# Minibinder mutations against an Enterobacterales primase/NTPase domain protein

The target was the DNA primase/nucleoside triphosphatase C-terminal domain-containing protein from Enterobacterales.

Target sequence (possibly a single domain): MIIRHLLNEFADQNKAKKLLQAQRDSNEALSVKCHSDPLYNFCAYLVSLGEELGMKMGTKNIYPRAPRIYLYHAYLSFMEAYGFERPLTLTKFGDSLPKVMQEYKKDYRKFKTKKGYYYNVNLTDDANEWLPAVPEHLNK

Starting minibinder sequence: SIEELRREFADLVAEILNSTDNRKYRRSVARDVAYAIAELAFADDDEDREHVLRFYMQRLRMIYRRVLRSQ

Folding the sequences together gives this model.
Amino acid sequence: MIIRHLLNEFADQNKAKKLLQAQRDSNEALSVKCHSDPLYNFCAYLVSLGEELGMKMGTKNIYPRAPRIYLYHAYLSFMEAYGFERPLTLTKFGDSLPKVMQEYKKDYRKFKTKKGYYYNVNLTDDANEWLPAVPEHLNK
Amino acid sequence: SIEELRREFADLVAEILNSTDNRKYRRSVARDVAYAIAELAFADDDEDREHVLRFYMQRLRMIYRRVLRSQ
């Protein structure tokens, strides 16, 4: 009776330990990629939005730069702020971003409005460390 | 309505600023408010204005969660 109870208790504990270890291993792998790969580091600043709300992709030819509006501008501003060279082209950035967001388990989808396509993401407030303090569009 | 969203935005700003004296959080709020005002000034219609308000309210809620967590 009591020995069987202890064995069942150990089996449940082992199941819980395996689940916690798997979660820990996944987090450790992502932490390593975040440190070593600028795109993973950038995506750590992104949060998914649950409604049709978000950022436009943009291009580097849009001036002035607006990293709170355009996702690619945010990426470029991040790369510059941390001294990363050779940012991905827009095409490679757009192609790579869904995979990285999937690895973070962050929803990443495009939605259409009458103003064009948006992506369901925003920047966390930690991004304020590298985002401009003053709106560039007001200075026109 | 756009008028309801504007009021909700202002109430959220006030609620955050009344909840903390921390200069870092208050500066983050001020920056997001300034950007929201800038984007509202260039919005073409109420749909755009609603998008801007909801977008920056999401940013403000992230700050507020940080404020509450830090207390």

All structures and binding outcomes described here were predicted by computation, and none was measured.

## The target's Asp125 patch and the binder's helix 2

Trial 1 introduced p.Arg66Ser in binder helix 3, where the arginine lay against target Asp125 and formed salt bridges with it and Asp126. The short version: likely worse binding than the starting design. Ser66 found no lasting partner, and binder Phe55 lost its backbone hydrogen bond to target Asn122, although binder Ser28 gained a bond to target Asp125. A short, neutral side chain probably could not replace a long cation at this acidic patch. The starting design remained the incumbent, the best so far and the base for the next mutation.

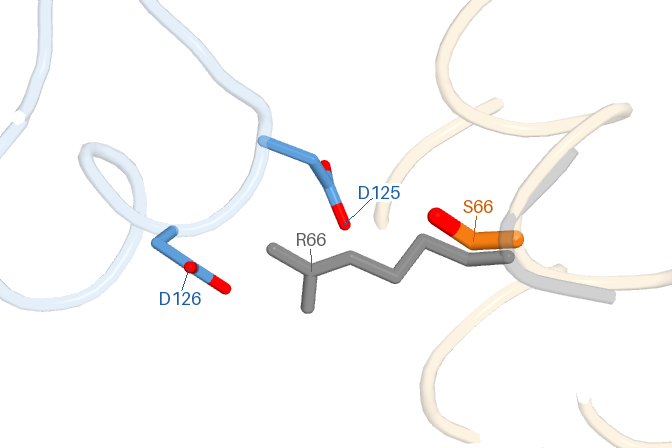
The p.Arg66Ser site, with the old side chain in gray, the new one in orange, and target Asp125 and Asp126 in blue. Each close-up shows one of several predicted models, with close polar atoms joined by dashes; the text counts only contacts that most of the models share.

Trial 2 made p.Phe42Tyr in helix 2, adding a hydroxyl to a ring that rested on target His137. With this mutation, the complex was predicted to form about as readily as before. Tyr42 met the same histidine, and its hydroxyl apparently added nothing useful. The incumbent stayed.

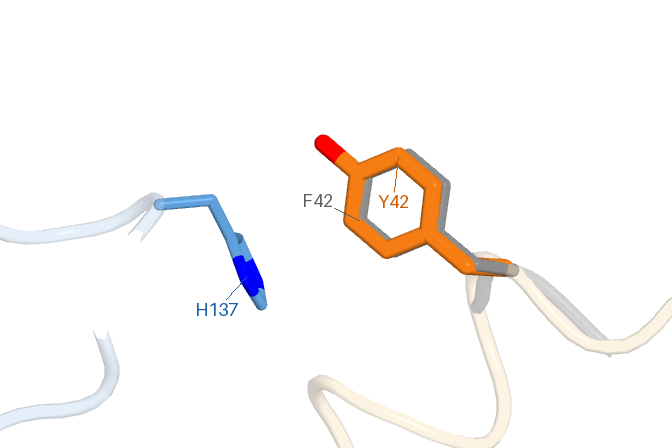
The p.Phe42Tyr site with target His137.

Trial 3 tested p.Ser28Glu, replacing a helix 2 serine that hydrogen-bonded to target Asn128. With glutamate present, the binder's hold was expected to loosen greatly. That bond disappeared, and Glu28 sat close to the similarly charged target Asp125. Binder Asp48, Phe55 and Ile63 also lost contacts. Charge repulsion plausibly unsettled the wider interface, and the serine was kept.

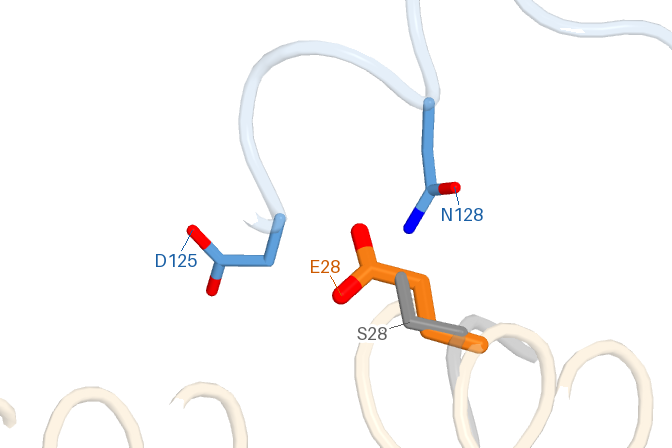
The p.Ser28Glu site with target Asp125 and Asn128.

Trial 4 applied p.Asp32Ser to a helix 2 aspartate that formed a salt bridge with target Arg68. The predicted outcome for engagement of the target was a large loss. Ser32 made no stable contact, and target Asp125 lost its packing with binder Ile63 and its salt bridge with binder Arg66, while gaining a hydrogen bond from binder Ser28. The original charge pair seemed to help position both helices, and Asp32 was retained.

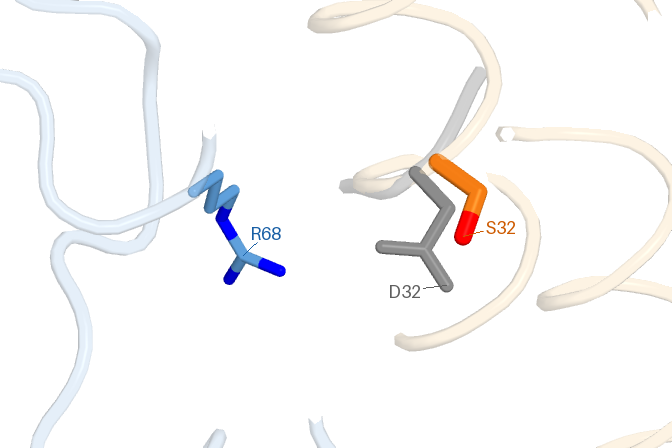
The p.Asp32Ser site with target Arg68.

## Helix 3 at the target's Asn122 strand

Trial 5 combined p.Gln58Glu/p.Arg59Tyr. Binder Gln58 touched target Leu49, while binder Arg59, despite lying near the positive target Arg68, hydrogen-bonded to target Asn122, Asn128 and the Leu123 backbone. The pair was notable because it severely impaired predicted binding, and it was dropped. The binder could not be placed reliably on the target, so no new contacts could be read. Losing the arginine's hydrogen bonds was a plausible cause, but the effects of the two mutations could not be separated.

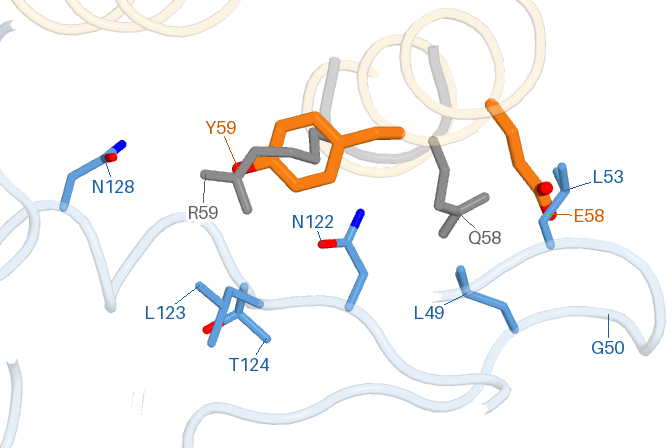
The p.Gln58Glu/p.Arg59Tyr sites with target residues including Leu49, Asn122, Leu123 and Asn128.

Trial 6 made p.Phe55Asn. The binder's phenyl ring lay across target Leu53, Gly54, Met55 and Asn122, and its backbone hydrogen-bonded to that asparagine. In short, predicted binding was about unchanged, and the incumbent stood. Asn55 hydrogen-bonded to target Asn122, and binder Gln58 reached target Leu53. Meanwhile, binder Asp44 and Glu47 lost salt bridges, and binder Met62 left target Thr124. The large ring appeared dispensable, perhaps because it fitted this surface imperfectly.

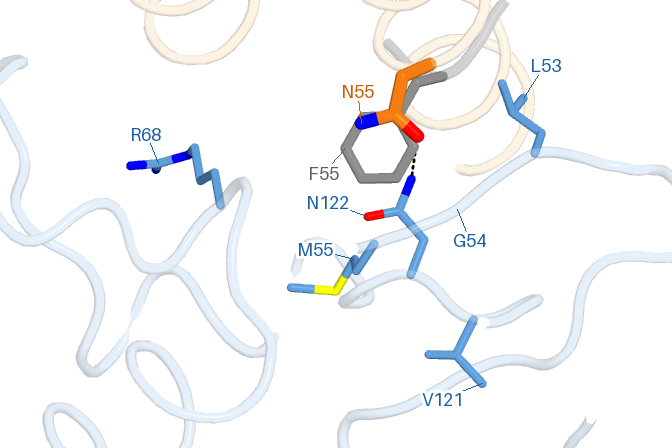
The p.Phe55Asn site with target residues including Leu53, Gly54, Met55 and Asn122.

## The target's loops and Val47

Trial 7 paired p.Ala34Gly/p.Phe42Arg in helix 2, where the alanine touched target Pro135 and the phenylalanine touched target His137. With both mutations, the complex was predicted to form more readily, and this design became the incumbent. Gly34 only grazed target Pro135, and Arg42 made marginal contact with target Ile69. These contacts did not explain the gain, and neither mutation could be credited alone.

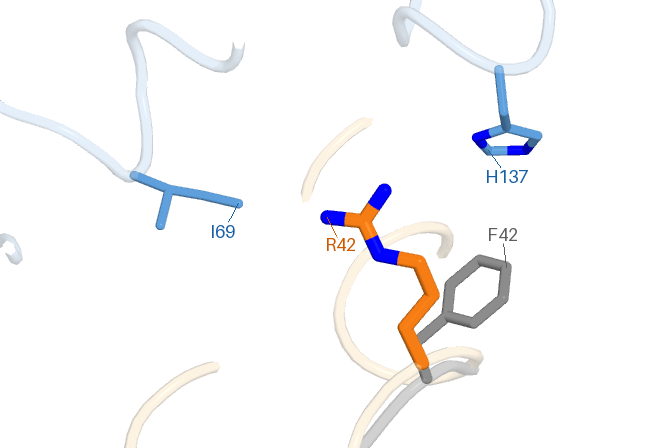
The p.Phe42Arg site with target Ile69 and His137.

Trial 8 added p.Glu47Asp/p.Arg54Gln in helix 3. Binder Glu47 formed a salt bridge with target Lys114, and binder Arg54 leaned on target Leu53. With this pair present, the modelled hold loosened sharply, and both mutations were discarded. Yet Asp47 kept the salt bridge and also nestled against the lysine, while Gln54 still met the leucine. The contacts left the loss unexplained, though the shorter side chains or the missing positive charge may have mattered.

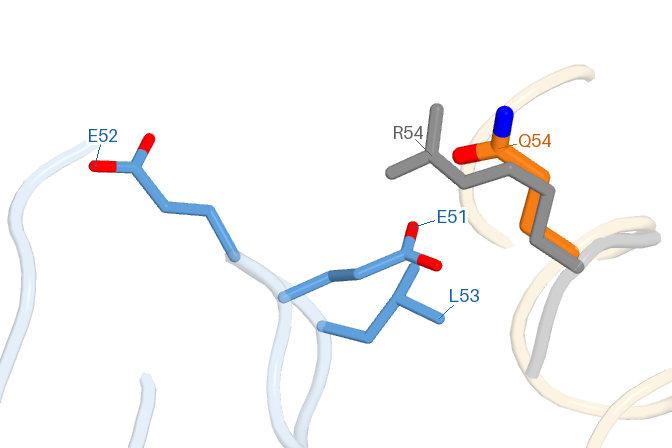
The p.Arg54Gln site with target Glu51, Glu52 and Leu53.

Trial 9 tested p.Tyr35Trp in helix 2. The tyrosine sat against target Arg68, Val134 and Pro135, hydrogen-bonding to that arginine and to the backbone of target Pro132 and Val134. The computed outcome for engagement was essentially no change, so the incumbent stayed. Trp35 kept the packing and extended it to target Ala66, but made none of the hydrogen bonds. Extra ring surface may have roughly offset the lost polar contacts.

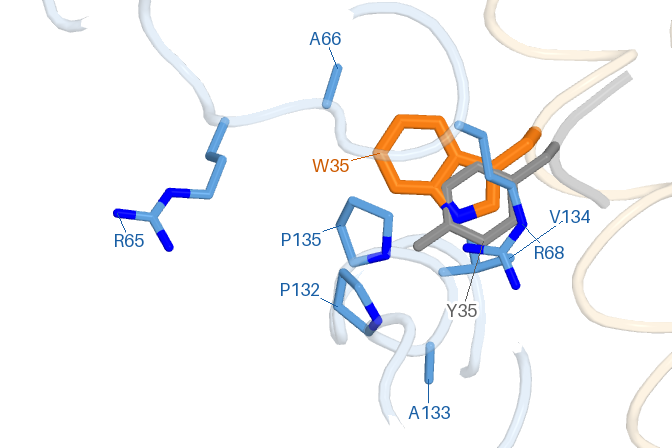
The p.Tyr35Trp site with target residues including Ala66, Arg68, Val134 and Pro135.

Trial 10 introduced p.Met62Ile in helix 3, where methionine rested against target Val47 and Thr124. The mutation merited a look because it impaired modelled binding despite preserving hydrophobic character. Ile62 merely brushed target Val47, Leu123 and Asp125. The longer, more flexible methionine probably reached a surface that a branched side chain could not, and it was kept.

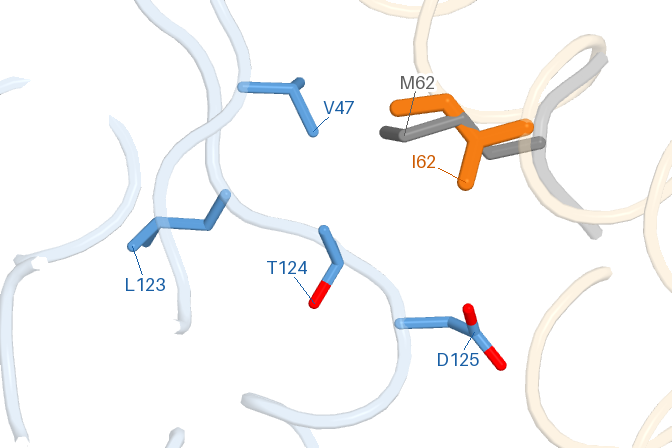
The p.Met62Ile site with target Val47, Leu123, Thr124 and Asp125.

Trial 11 made p.Arg54Ala, trimming the binder arginine that lay on target Leu53. The short version: much worse predicted binding, leaving the incumbent in place. Ala54 still touched the leucine, but binder Phe55 lost its backbone hydrogen bond to target Asn122. Both alanine here and glutamine in trial 8 removed a positive charge near target Glu51 and Glu52. Longer-range attraction might therefore have contributed, although no salt bridge to those residues was seen.

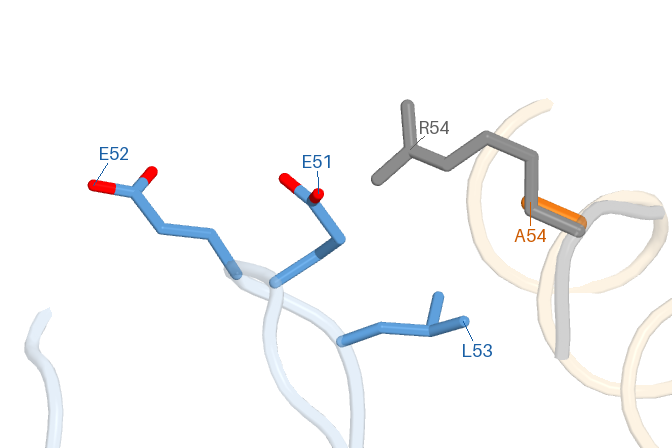
The p.Arg54Ala site with target Glu51, Glu52 and Leu53.

## Around target Arg68, Ile69 and Asn122

Trial 12 applied p.Phe55Val to the helix 3 ring that covered target Leu53, Gly54, Met55 and Asn122. After this mutation, the complex was predicted to form far more readily, and Val55 joined Gly34 and Arg42 in the incumbent. The valine touched target Leu53 and Ile69 and preserved the backbone bond to Asn122. Binder Arg42 now reached target Pro64 and hydrogen-bonded to the backbone of target Tyr63.

Binder Asp45 also took over from Asp44 in the salt bridge to target Lys115, while binder Glu47 lost its bridge to target Lys114 and binder Tyr35 its hydrogen bond to target Arg68. A compact hydrophobic residue probably let the binder settle differently against the loops. Asparagine had brought no gain on the earlier design, suggesting that smaller size alone was insufficient.

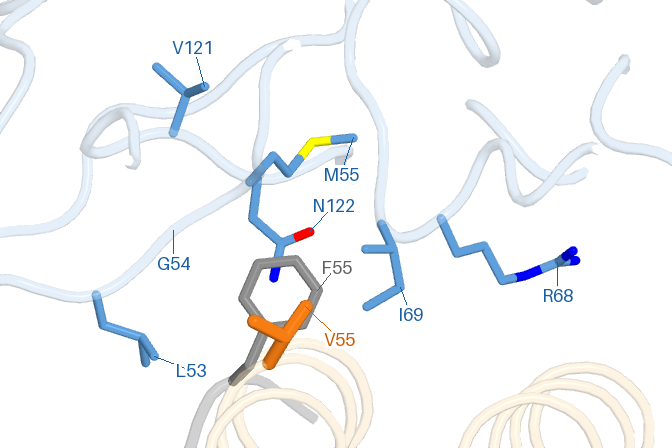
The p.Phe55Val site with target residues including Leu53, Gly54, Ile69 and Asn122.

Trial 13 tested p.Glu39Asp, shortening a helix 2 side chain that ran alongside target Ile69. With aspartate present, the binder's hold was expected to weaken greatly, and the glutamate stayed. Asp39 still met the isoleucine, and binder His51 gained contact with target Leu53. However, binder Arg42 lost its bond to target Tyr63, binder Glu47 left target Lys114, and binder Asp48 lost a salt bridge to target Lys56. Since charge was unchanged, glutamate's extra length seemed to support the surrounding fit.

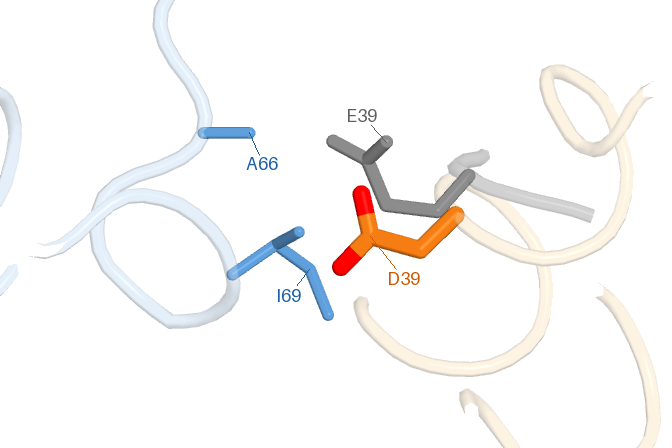
The p.Glu39Asp site with target Ala66 and Ile69.

Trial 14 introduced p.Tyr56His in helix 3, where the tyrosine contacted target Arg68 and Ile69. The predicted outcome for engagement was little or no change, and the mutation was not carried forward. His56 kept only the arginine contact. Binder Glu39 gained contact with target Ala66, while binder Asp48 lost packing against target Lys115 and binder Arg59 lost hydrogen bonds to target Thr124 and Asn128. A smaller ring apparently sufficed, though the contacts did not show why these losses cost so little.

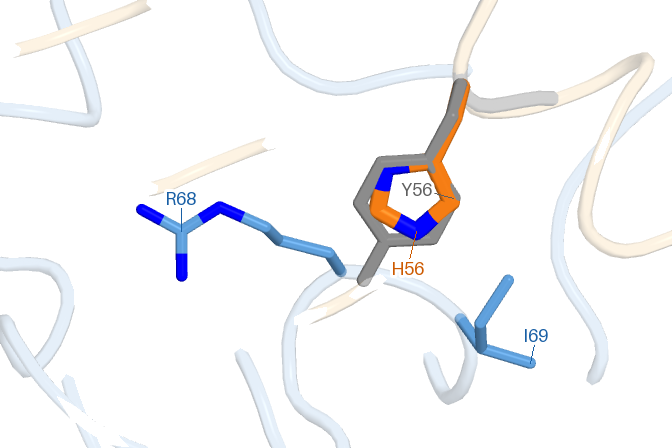
The p.Tyr56His site with target Arg68 and Ile69.

Trial 15 repeated p.Tyr35Trp, now alongside Val55. Here the tyrosine lay among target Pro67, Arg68, Pro132, Val134 and Pro135, with hydrogen bonds to the Pro132 and Val134 backbone. The repeat was instructive because it improved predicted binding, giving a new incumbent. Trp35 kept all those packing partners and hydrogen-bonded to the backbone of target Pro132 and Ala133, although binder Met62 lost touch with target Thr124. Unlike in trial 9, the larger ring came with backbone hydrogen bonding, probably because Val55 had altered how the binder sat.

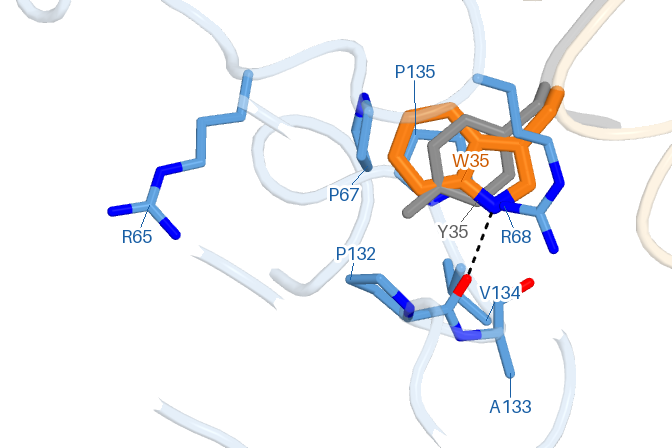
The p.Tyr35Trp site with target residues including Pro67, Arg68, Pro132, Ala133 and Pro135.

Trial 16 combined p.Lys24Arg/p.Arg59Asn. Binder Lys24, in helix 2, scarcely reached target Asp126. Binder Arg59, in helix 3, lay against target Asn122 near Arg68 and hydrogen-bonded to target Asn128 and the backbone of Leu123 and Thr124. In brief, predicted binding was worse, and the incumbent stayed.

Arg24 formed a salt bridge with target Asp126, and Asn59 traded the old network for packing and a hydrogen bond with target Arg68. Binder Arg31 gained contacts with target Asn128, while binder Trp35 left target Arg68. As in trial 5, losing the reach of Arg59 was a plausible cause, but neither trial changed it alone.

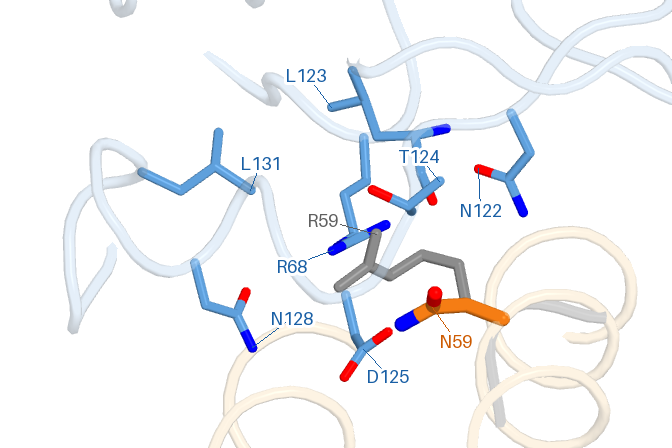
The p.Arg59Asn site with target residues including Arg68, Asn122, Leu123, Thr124 and Asn128.

## The whole interface

The best design came from trial 15 and carried p.Ala34Gly/p.Tyr35Trp/p.Phe42Arg/p.Phe55Val. It was predicted to bind far better than the start, with a confidently modelled interface.

Final sequence: SIEELRREFADLVAEILNSTDNRKYRRSVARDVGWAIAELARADDDEDREHVLRVYMQRLRMIYRRVLRSQ

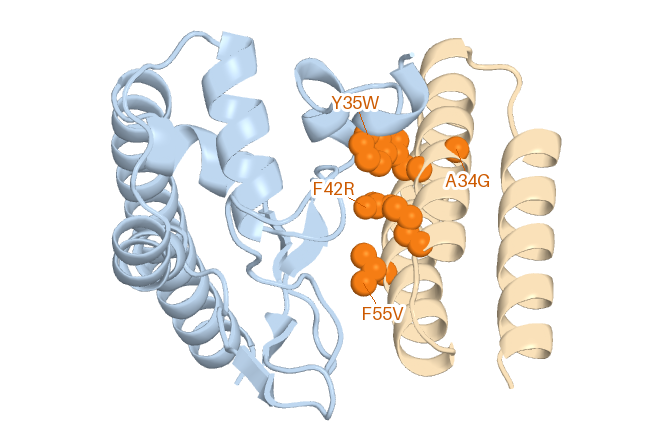
The final complex, with the target in pale blue, the binder in pale orange, and side chains that differ from the start as orange spheres.

On binder helix 2, the predictions favored a small hydrogen-bonding residue at 28 facing target Asn128, an acid at 32 facing target Arg68, and the full length of glutamate at 39 beside target Ile69. Tryptophan at 35 suited the target's proline-rich loops, but helped only once Val55 was present. Gly34 and Arg42 were favored as a pair.

On helix 3, they favored a compact hydrophobe at 55, flexible methionine at 62 against target Val47, arginine at 54 beside target Leu53, and arginine at 66 for target Asp125 and Asp126. Arginine probably belonged at 59 too, while 56 accepted tyrosine or histidine. The predictions argued against placing an acid near target Asp125, removing the charges at 32, 54 or 66, and assuming that conservative swaps at 39 or 62 were harmless.